A nanobody against ribosomal protein uL23

A tyrosine sits at the end of a helix, just where the chain turns through a glycine into a loop. It belongs to our target, the large ribosomal subunit protein uL23 from Phycisphaeraceae, and our binder is a nanobody that settles around it. Every structure and binding effect we discuss is computed, and would need confirming by experiment.

The target sequence is: MLDATQIIKRPIITEKTTWEAGSRNRYAFEIHKDATKPQVAASIAKLYGVRVESVATMNRKGEAKRNRYGTTTTPTVKRAIVQLHAEDSIDLY

The starting nanobody, numbered sequentially along its chain, is: EVQLVESGGGLVQAGGSLRLSCVASGITLGYYPNAWYRQPPGNERDWVATINSRRTIYADSVKGRFTVSRDNAKNTLYLQMNSLEPEDTATYYCWDVLHRIWGQGTLVTVSS

The predicted pose of the binder on its target:
């Protein structure tokens, strides 16, 4: 059974996700490929001590990279968008 | 070098108490959430408690018996464990969410 630290890999920090965190109380994370929405919600609650209202998950396809020996493809990345209770927030700096 | 070092574990009789410490170096505790986890012998690691700037939350199995606190001046996270039960036997780890690091762990054994 995966624990919270294995389910939530890292926050995804971009200009868009930073704006959504500040404006919408929505946060993006890279998650384990086998993680379910309930697992993500429980894991975020455990990791950050916050109340989660909803979770959306999505897969991002791997990126092809070229080097002098050929082409490789990075792994598919699973993401979650997490909506927090209005009174809670996560500091992602 | 970022490091977390747990201490305070030992052998205690059921019903007893222990206080665990987690001293951080190379990072400053208190800005981001910190947590305690435990790994019972032969089992997977379980979440115990999380502290952030607003609240402390606990696994149902330890609520009312365990208390987490931080002393920012000493850069130390604490776990006060009361009313210990044999099922609390485990290696206890502290966790820093920002750097995603564990300490080495401290063993707690609760005898009946």
């Amino acid at each position: 059974m995966l624990d919270a630290t294995q389910i939530i890999k890292r926050p995804i920090i971009t200009e868009k996700t930073t704006w959504e965190a500040g404006s919408r109380n929505r946060y993006a994370f890279e998650i384990h490929k086998d993680a379910t929405k309930p697992q993500v919600a429980a894991s975020i609650a455990k990791l950050y001590g916050v109340r989660v209202e909803s979770v959306a998950t999505m897969n991002r396809k791997g990126e092809a990279k070229r080097n002098r020996y050929g082409t490789t493809t990075t792994p598919t990345v699973k993401r979650a968008i997490v909506q927090l209770h209005a009174e809670d927030s996560i500091d992602l700096y | 070098e970022v490091q977390l070092v747990e201490s305070g574990g030992g052998l205690v009789q059921a019903g007893g108490s222990l206080r665990l410490s987690c001293v951080a170096s190379g990072i400053t505790l208190g800005y981001y959430p910190n947590a305690w986890y435990r790994q019972p012998p032969g089992n997977e690691r379980d979440w115990v408690a999380t502290i952030n700037s607003r609240r402390t939350i606990y696994a149902d199995s330890v609520k009312g018996r365990f208390t987490v606190s931080r002393d920012n001046a000493k850069n130390t996270l604490y776990l006060q464990m009361n009313s210990l039960e044999p099922e609390d036997t485990a290696t206890y780890y502290c966790w820093d969410v920002l750097h995603r690091i564990w300490g080495q762990g401290t063993l707690v054994t609760v005898s009946s």

That tyrosine is the target's Tyr48, with Lys46 and Leu47 before it and Gly49 after. The nanobody's CDR2 follows this stretch, CDR1 extends toward the target's Asp91 and Tyr93, and CDR3 and the framework reach the target's N-terminal region around Thr5.

We begin with N52L, in CDR2. The binder's Asn52 hydrogen-bonds to the backbone of the target's Tyr48 and Gly49. The N52L variant is predicted to bind far less tightly than the starting design, and it has no reliable placement on the target. Leucine is close to asparagine in size, but its side chain cannot hydrogen-bond, which is probably the trouble.

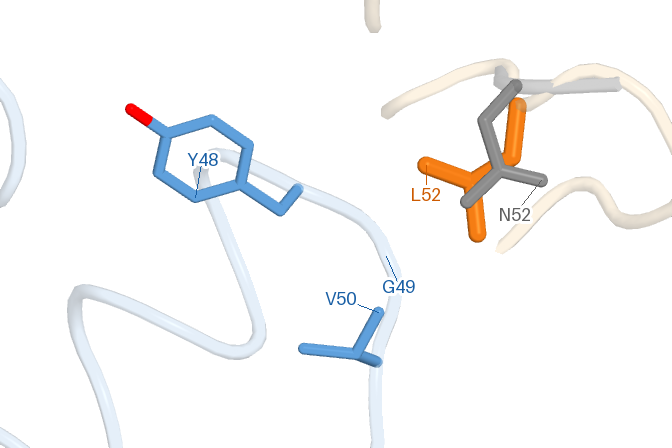
N52L laid onto the earlier pose near the target's Tyr48 and Gly49, with the old side chain gray, the new one orange and target residues blue. Only one of the repeated predictions is pictured each time, with dashes for its possible hydrogen bonds; the text goes by what most predictions agree on, which may be fewer bonds.

The next candidate combines Y32Q in CDR1 with R54K in CDR2. The binder's Tyr32 rests against the target's Asp91 and Tyr93, while Arg54 bonds to the backbone of the target's Glu87, close to the like charge of its Arg51. Under this pair, predicted affinity moves upward. Gln32 hydrogen-bonds to the Tyr93 backbone, Lys54 keeps the Glu87 bond, and the binder's Leu98 now meets Tyr93. An added polar contact or eased repulsion could be responsible, but we cannot separate the two replacements. Both are carried forward.

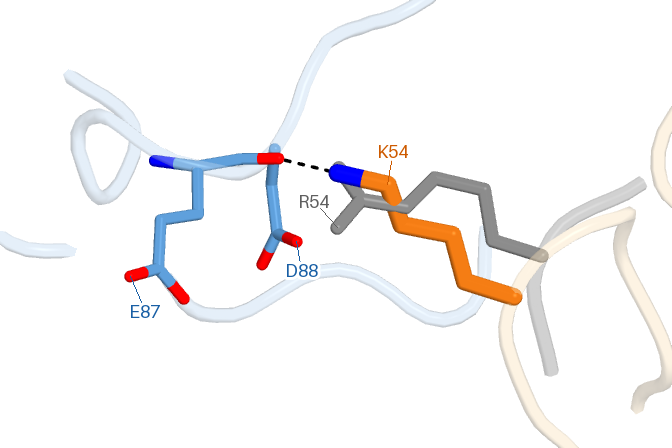
R54K beside the target's Glu87 and Asp88.

Now take P33Y, in CDR1, where the proline lies against the target's Tyr48. The computed result is weaker binding than the best design so far. Tyr33 still touches Tyr48, reaches the target's Ile90 and bonds to the backbone of its Asp91, but the neighboring Gln32 loses its bond to Tyr93. The larger ring may unsettle the loop at a cost the extra contacts do not repay.

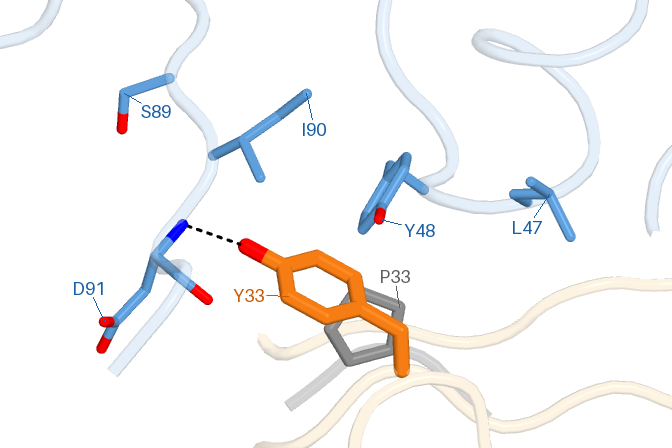
P33Y among the target's Tyr48, Ile90 and Asp91.

L98R changes the CDR3 leucine that leans on the target's Tyr93. Set against the best design so far, this variant is expected to bind tighter. Yet Arg98 only grazes Tyr93, so the contacts do not explain the gain. We keep L98R.

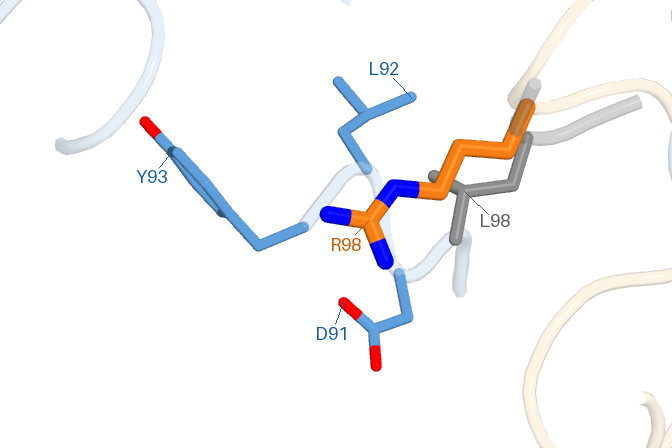
L98R near the target's Asp91, Leu92 and Tyr93.

We turn to N52Y together with W95H. Asn52 holds the backbone of the target's Tyr48 and Gly49, and Trp95, in CDR3, covers the target's Thr5 and Leu47. For this pair, the predicted effect is strongly unfavorable. No dependable complex emerges. Losing the amide could do this, as could shrinking the tryptophan, and the blame cannot be divided.

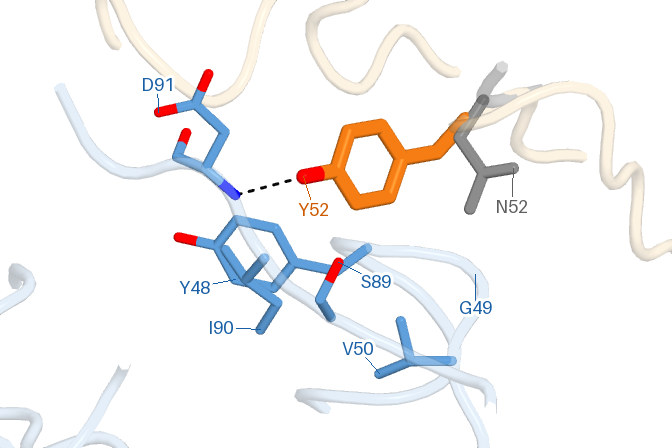
N52Y with the target's Tyr48, Gly49 and nearby residues.

V97F replaces a CDR3 valine that sits against the target's Leu47 and Tyr48. By prediction, the variant should bind much less tightly than the best design so far. Its position on the target becomes uncertain, which suggests that a phenyl ring is too large for this space.

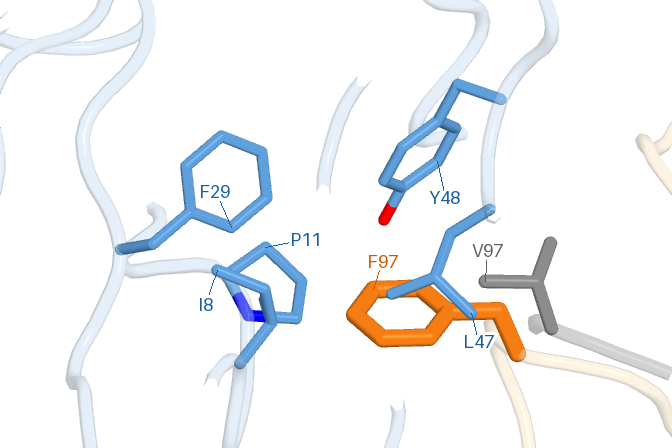
V97F near the target's Ile8, Leu47 and Tyr48.

V97T changes the same valine, with the same two neighbors. Here the modelled affinity rises. Thr97 keeps the contacts with the target's Leu47 and Tyr48 and adds a hydrogen bond to the Leu47 backbone. Meanwhile, the binder's Gln32 trades backbone bonds for one to the side chain of the target's Asp91. Threonine has nearly the shape of valine, so it likely preserves the fit while supplying a donor. V97T joins the design.

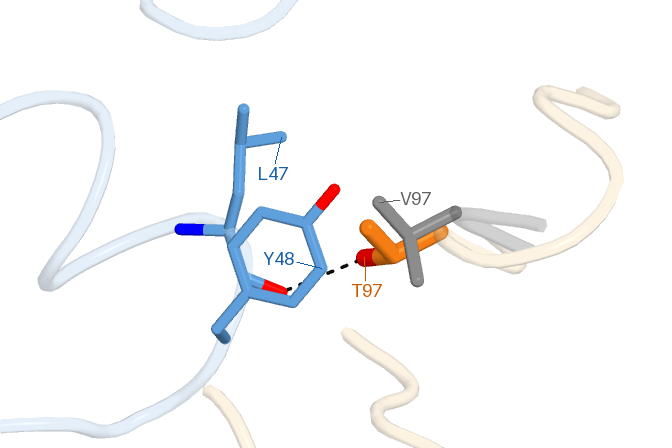
V97T against the target's Leu47 and Tyr48.

Back in CDR2, consider T50I. The binder's Thr50 touches the target's Lys46 and hydrogen-bonds to its backbone. The computed outcome is far weaker binding. Ile50 lies against the target's Leu47, Tyr48 and Gly49 instead, and the binder's Trp47 picks up a bond to the Lys46 backbone. Apparently neither makes up for losing a small side chain with a well-placed hydroxyl.

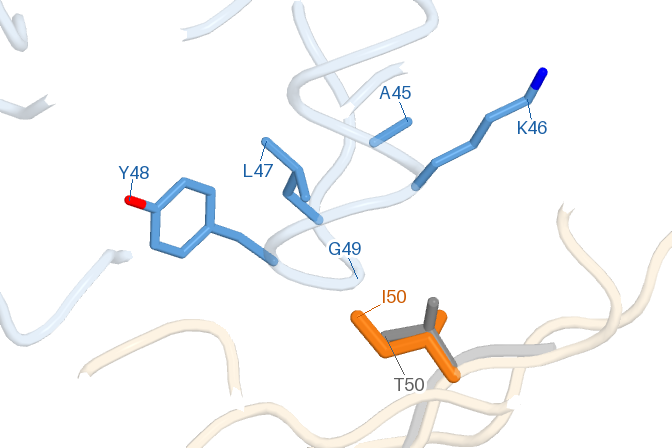
T50I along the target's stretch from Ala45 to Gly49.

R55K is also in CDR2. Arg55 bonds to the backbone of the target's Gly49 and forms a salt bridge with its Asp88, close to its Arg51. Compared with the best design so far, the variant is predicted to bind more weakly. Lys55 keeps the salt bridge but drops the Gly49 bond, and the binder's Gln32 lets go of Asp91. Arginine's broad guanidinium group can probably serve two partners more easily than lysine's single amine.

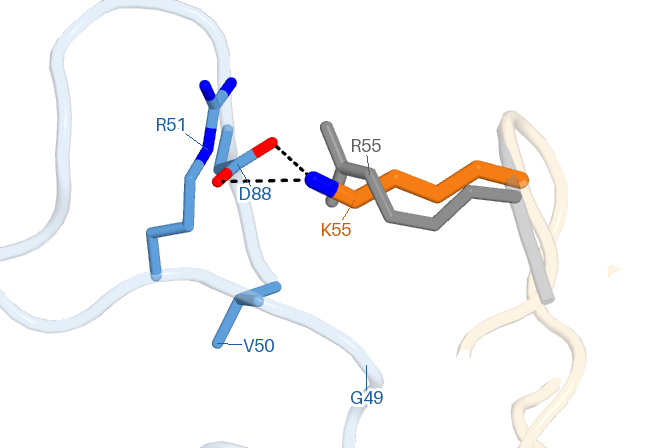
R55K with the target's Gly49, Arg51 and Asp88.

Next, P33K is paired with N52S. The proline contacts the target's Tyr48, and the asparagine bonds to the backbone there and at Gly49. The computed verdict is strongly unfavorable. Lys33 still contacts Tyr48, but Ser52 hardly reaches either residue. The binder also loses its contacts from Gln32 to Asp91, Arg45 to Asp3 and Ile57 to Gly49. Serine may be too short, though the lysine could share the blame.

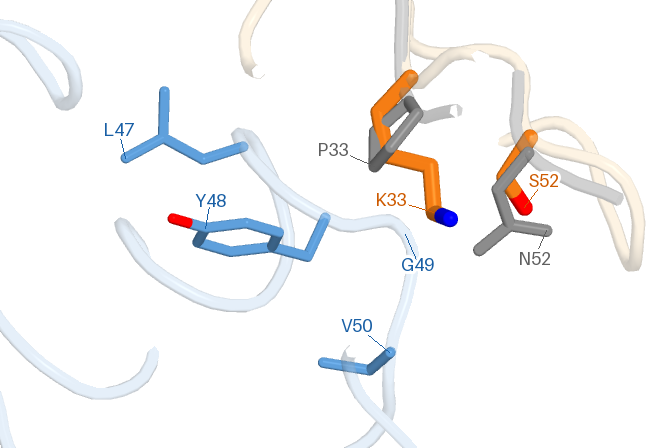
N52S and P33K around the target's Tyr48 and Gly49.

N52W on its own replaces that same backbone-bonding asparagine. This variant is expected to bind far less tightly than the best design so far, and no trustworthy pose is found. A bulky indole is unlikely to reproduce the geometry of a compact amide.

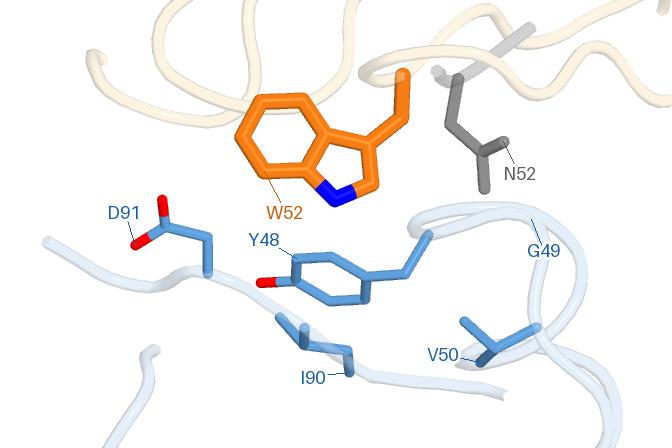
N52W near the target's Tyr48, Gly49 and Ile90.

T50E returns to the threonine that bonds to the backbone of the target's Lys46. Under T50E, predicted affinity drops sharply, leaving no convincing arrangement of the complex. A glutamate might seem a natural partner for lysine, but the original bond is to backbone. Like isoleucine, glutamate is larger than threonine and lacks its hydroxyl, a plausible common cause.

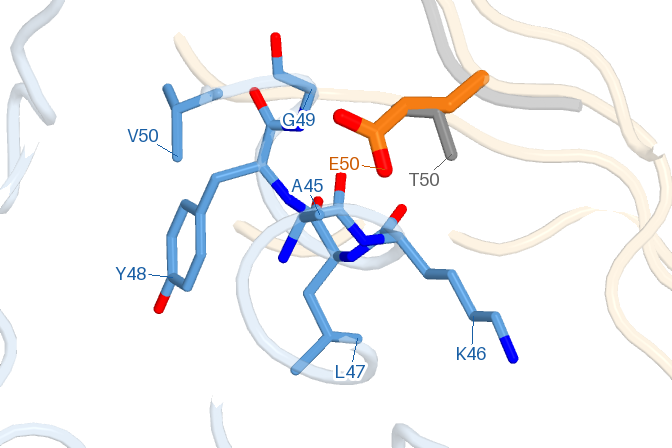
T50E laid onto the earlier pose beside the target's Lys46 and its neighbors.

P33A alters the proline lying against the target's Tyr48. Computed binding is essentially unaltered. Ala33 keeps that contact, while the binder's Gln32 shifts to the backbone of Asp91 and its Ile57 leaves Gly49. A small side chain seems sufficient here, but with no gain, the proline stays.

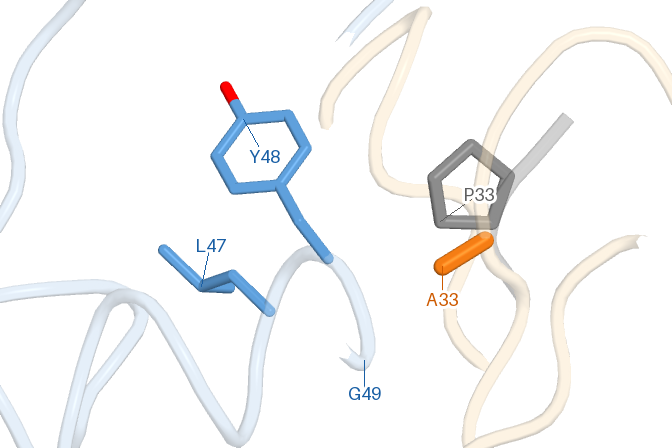
P33A next to the target's Leu47, Tyr48 and Gly49.

Now we have T97W with R100E, both in CDR3. Thr97 touches the target's Leu47 and Tyr48 and bonds to the Leu47 backbone. Arg100 bonds to the backbone of the target's Thr5, Ile8 and Lys9. Against the best design so far, this variant is predicted to bind much more weakly, with no reliable pose. Tryptophan may crowd the site, as phenylalanine seemed to, and glutamate cannot donate arginine's hydrogen bonds. Either might be enough.

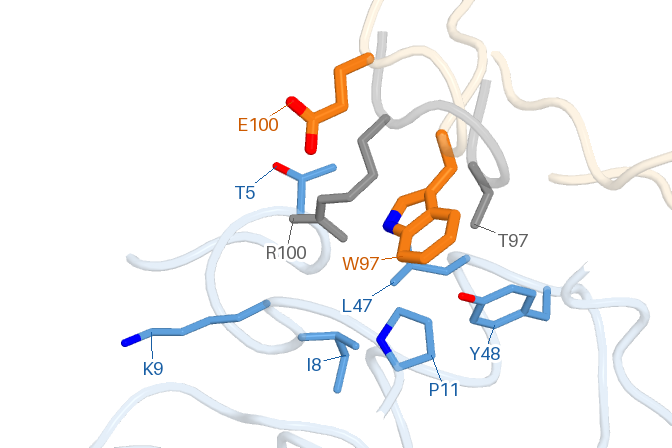
T97W and R100E near the target's Thr5, Ile8, Lys9, Leu47 and Tyr48.

R55F replaces the arginine that links the target's Gly49 and Asp88. The prediction is strongly unfavorable. Phe55 makes only glancing contact with those residues and the target's Arg51. Lysine gave up one of the two polar interactions and phenylalanine gives up both, which fits the larger penalty.

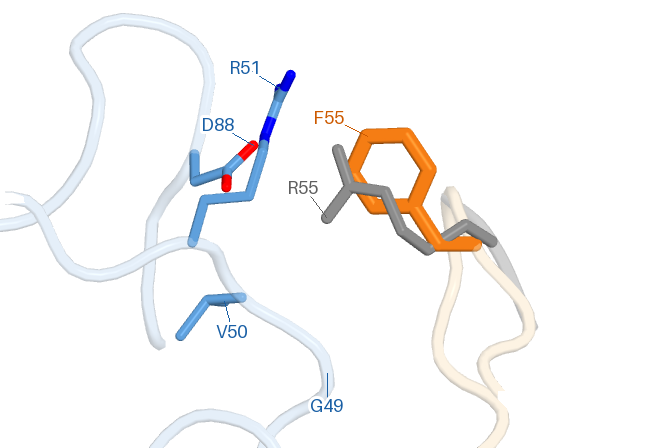
R55F facing the target's Gly49, Arg51 and Asp88.

Q32R changes the CDR1 glutamine that hydrogen-bonds to the target's Asp91. The modelled variant should bind about as well as the best design so far. Arg32 forms a salt bridge with Asp91 and bonds to the Tyr93 backbone, but the binder's Arg45 loses its salt bridge with the target's Asp3. These changes may cancel, and we retain the glutamine.

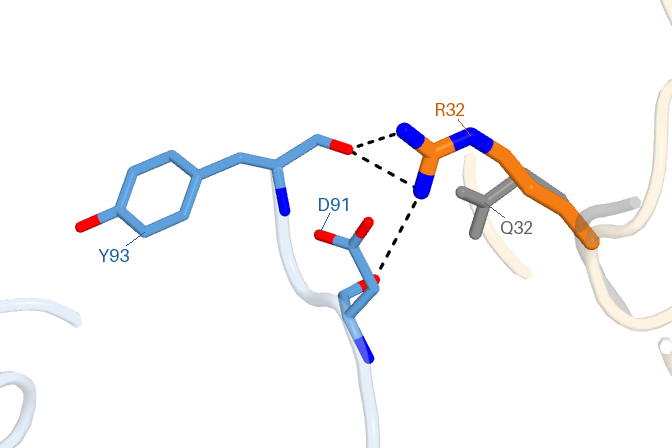
Q32R with the target's Asp91 and Tyr93.

I57M changes a CDR2 isoleucine resting on the target's Gly49. Predicted affinity hardly moves. Met57 makes the same contact, although the binder's Arg45 again parts from Asp3. Either hydrophobic side chain seems adequate, and the isoleucine stays.

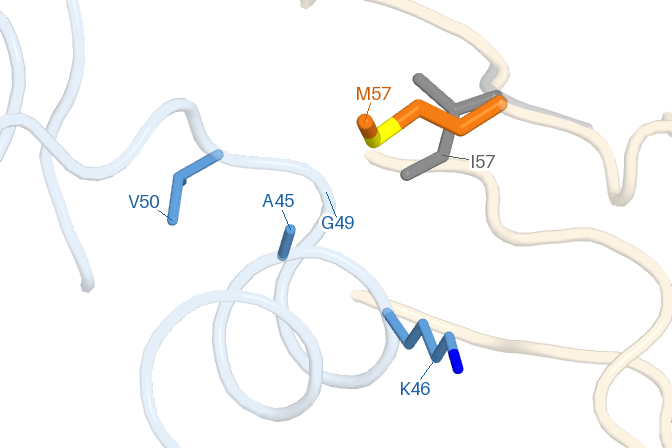
I57M near the target's Lys46 and Gly49.

The best design overall therefore carries Y32Q, R54K, V97T and L98R. It is predicted to bind far better than the starting nanobody, with a confidently modelled interface.

Its sequence is: EVQLVESGGGLVQAGGSLRLSCVASGITLGYQPNAWYRQPPGNERDWVATINSKRTIYADSVKGRFTVSRDNAKNTLYLQMNSLEPEDTATYYCWDTRHRIWGQGTLVTVSS

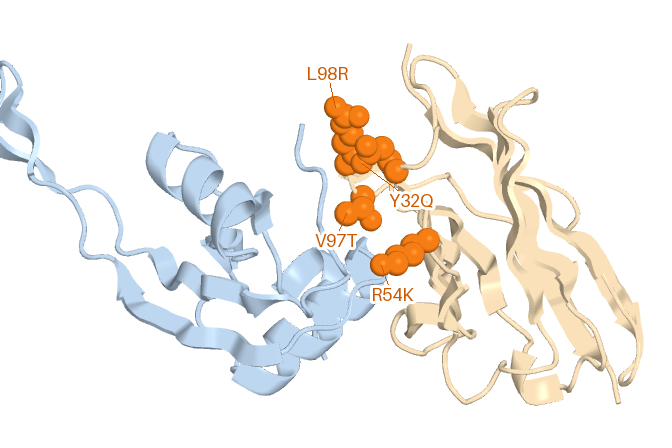
The final complex, with the target pale blue, the binder pale orange and side chains that differ from the start shown as orange spheres.

So what does this target want? The predictions favor a binder that hydrogen-bonds to the exposed backbone from Lys46 to Gly49. On the nanobody, that means a small hydroxyl side chain at Thr50 and Thr97, a compact amide at Asn52, and Arg55 reaching both the target's Gly49 and its Asp88. Trp95 and Arg100 hold the target's N-terminal region in the model, though neither was replaced alone.

Around that core, the predictions allow more freedom: glutamine or arginine at binder position 32, proline or alanine at 33, and isoleucine or methionine at 57. They favor arginine over leucine at 98 for reasons that remain unclear, and support lysine at 54 only in company with Gln32. They disfavor aromatic bulk at binder positions 33, 52, 55 and 97, and above all the removal of a side chain that bonds to the target's backbone at the end of that helix.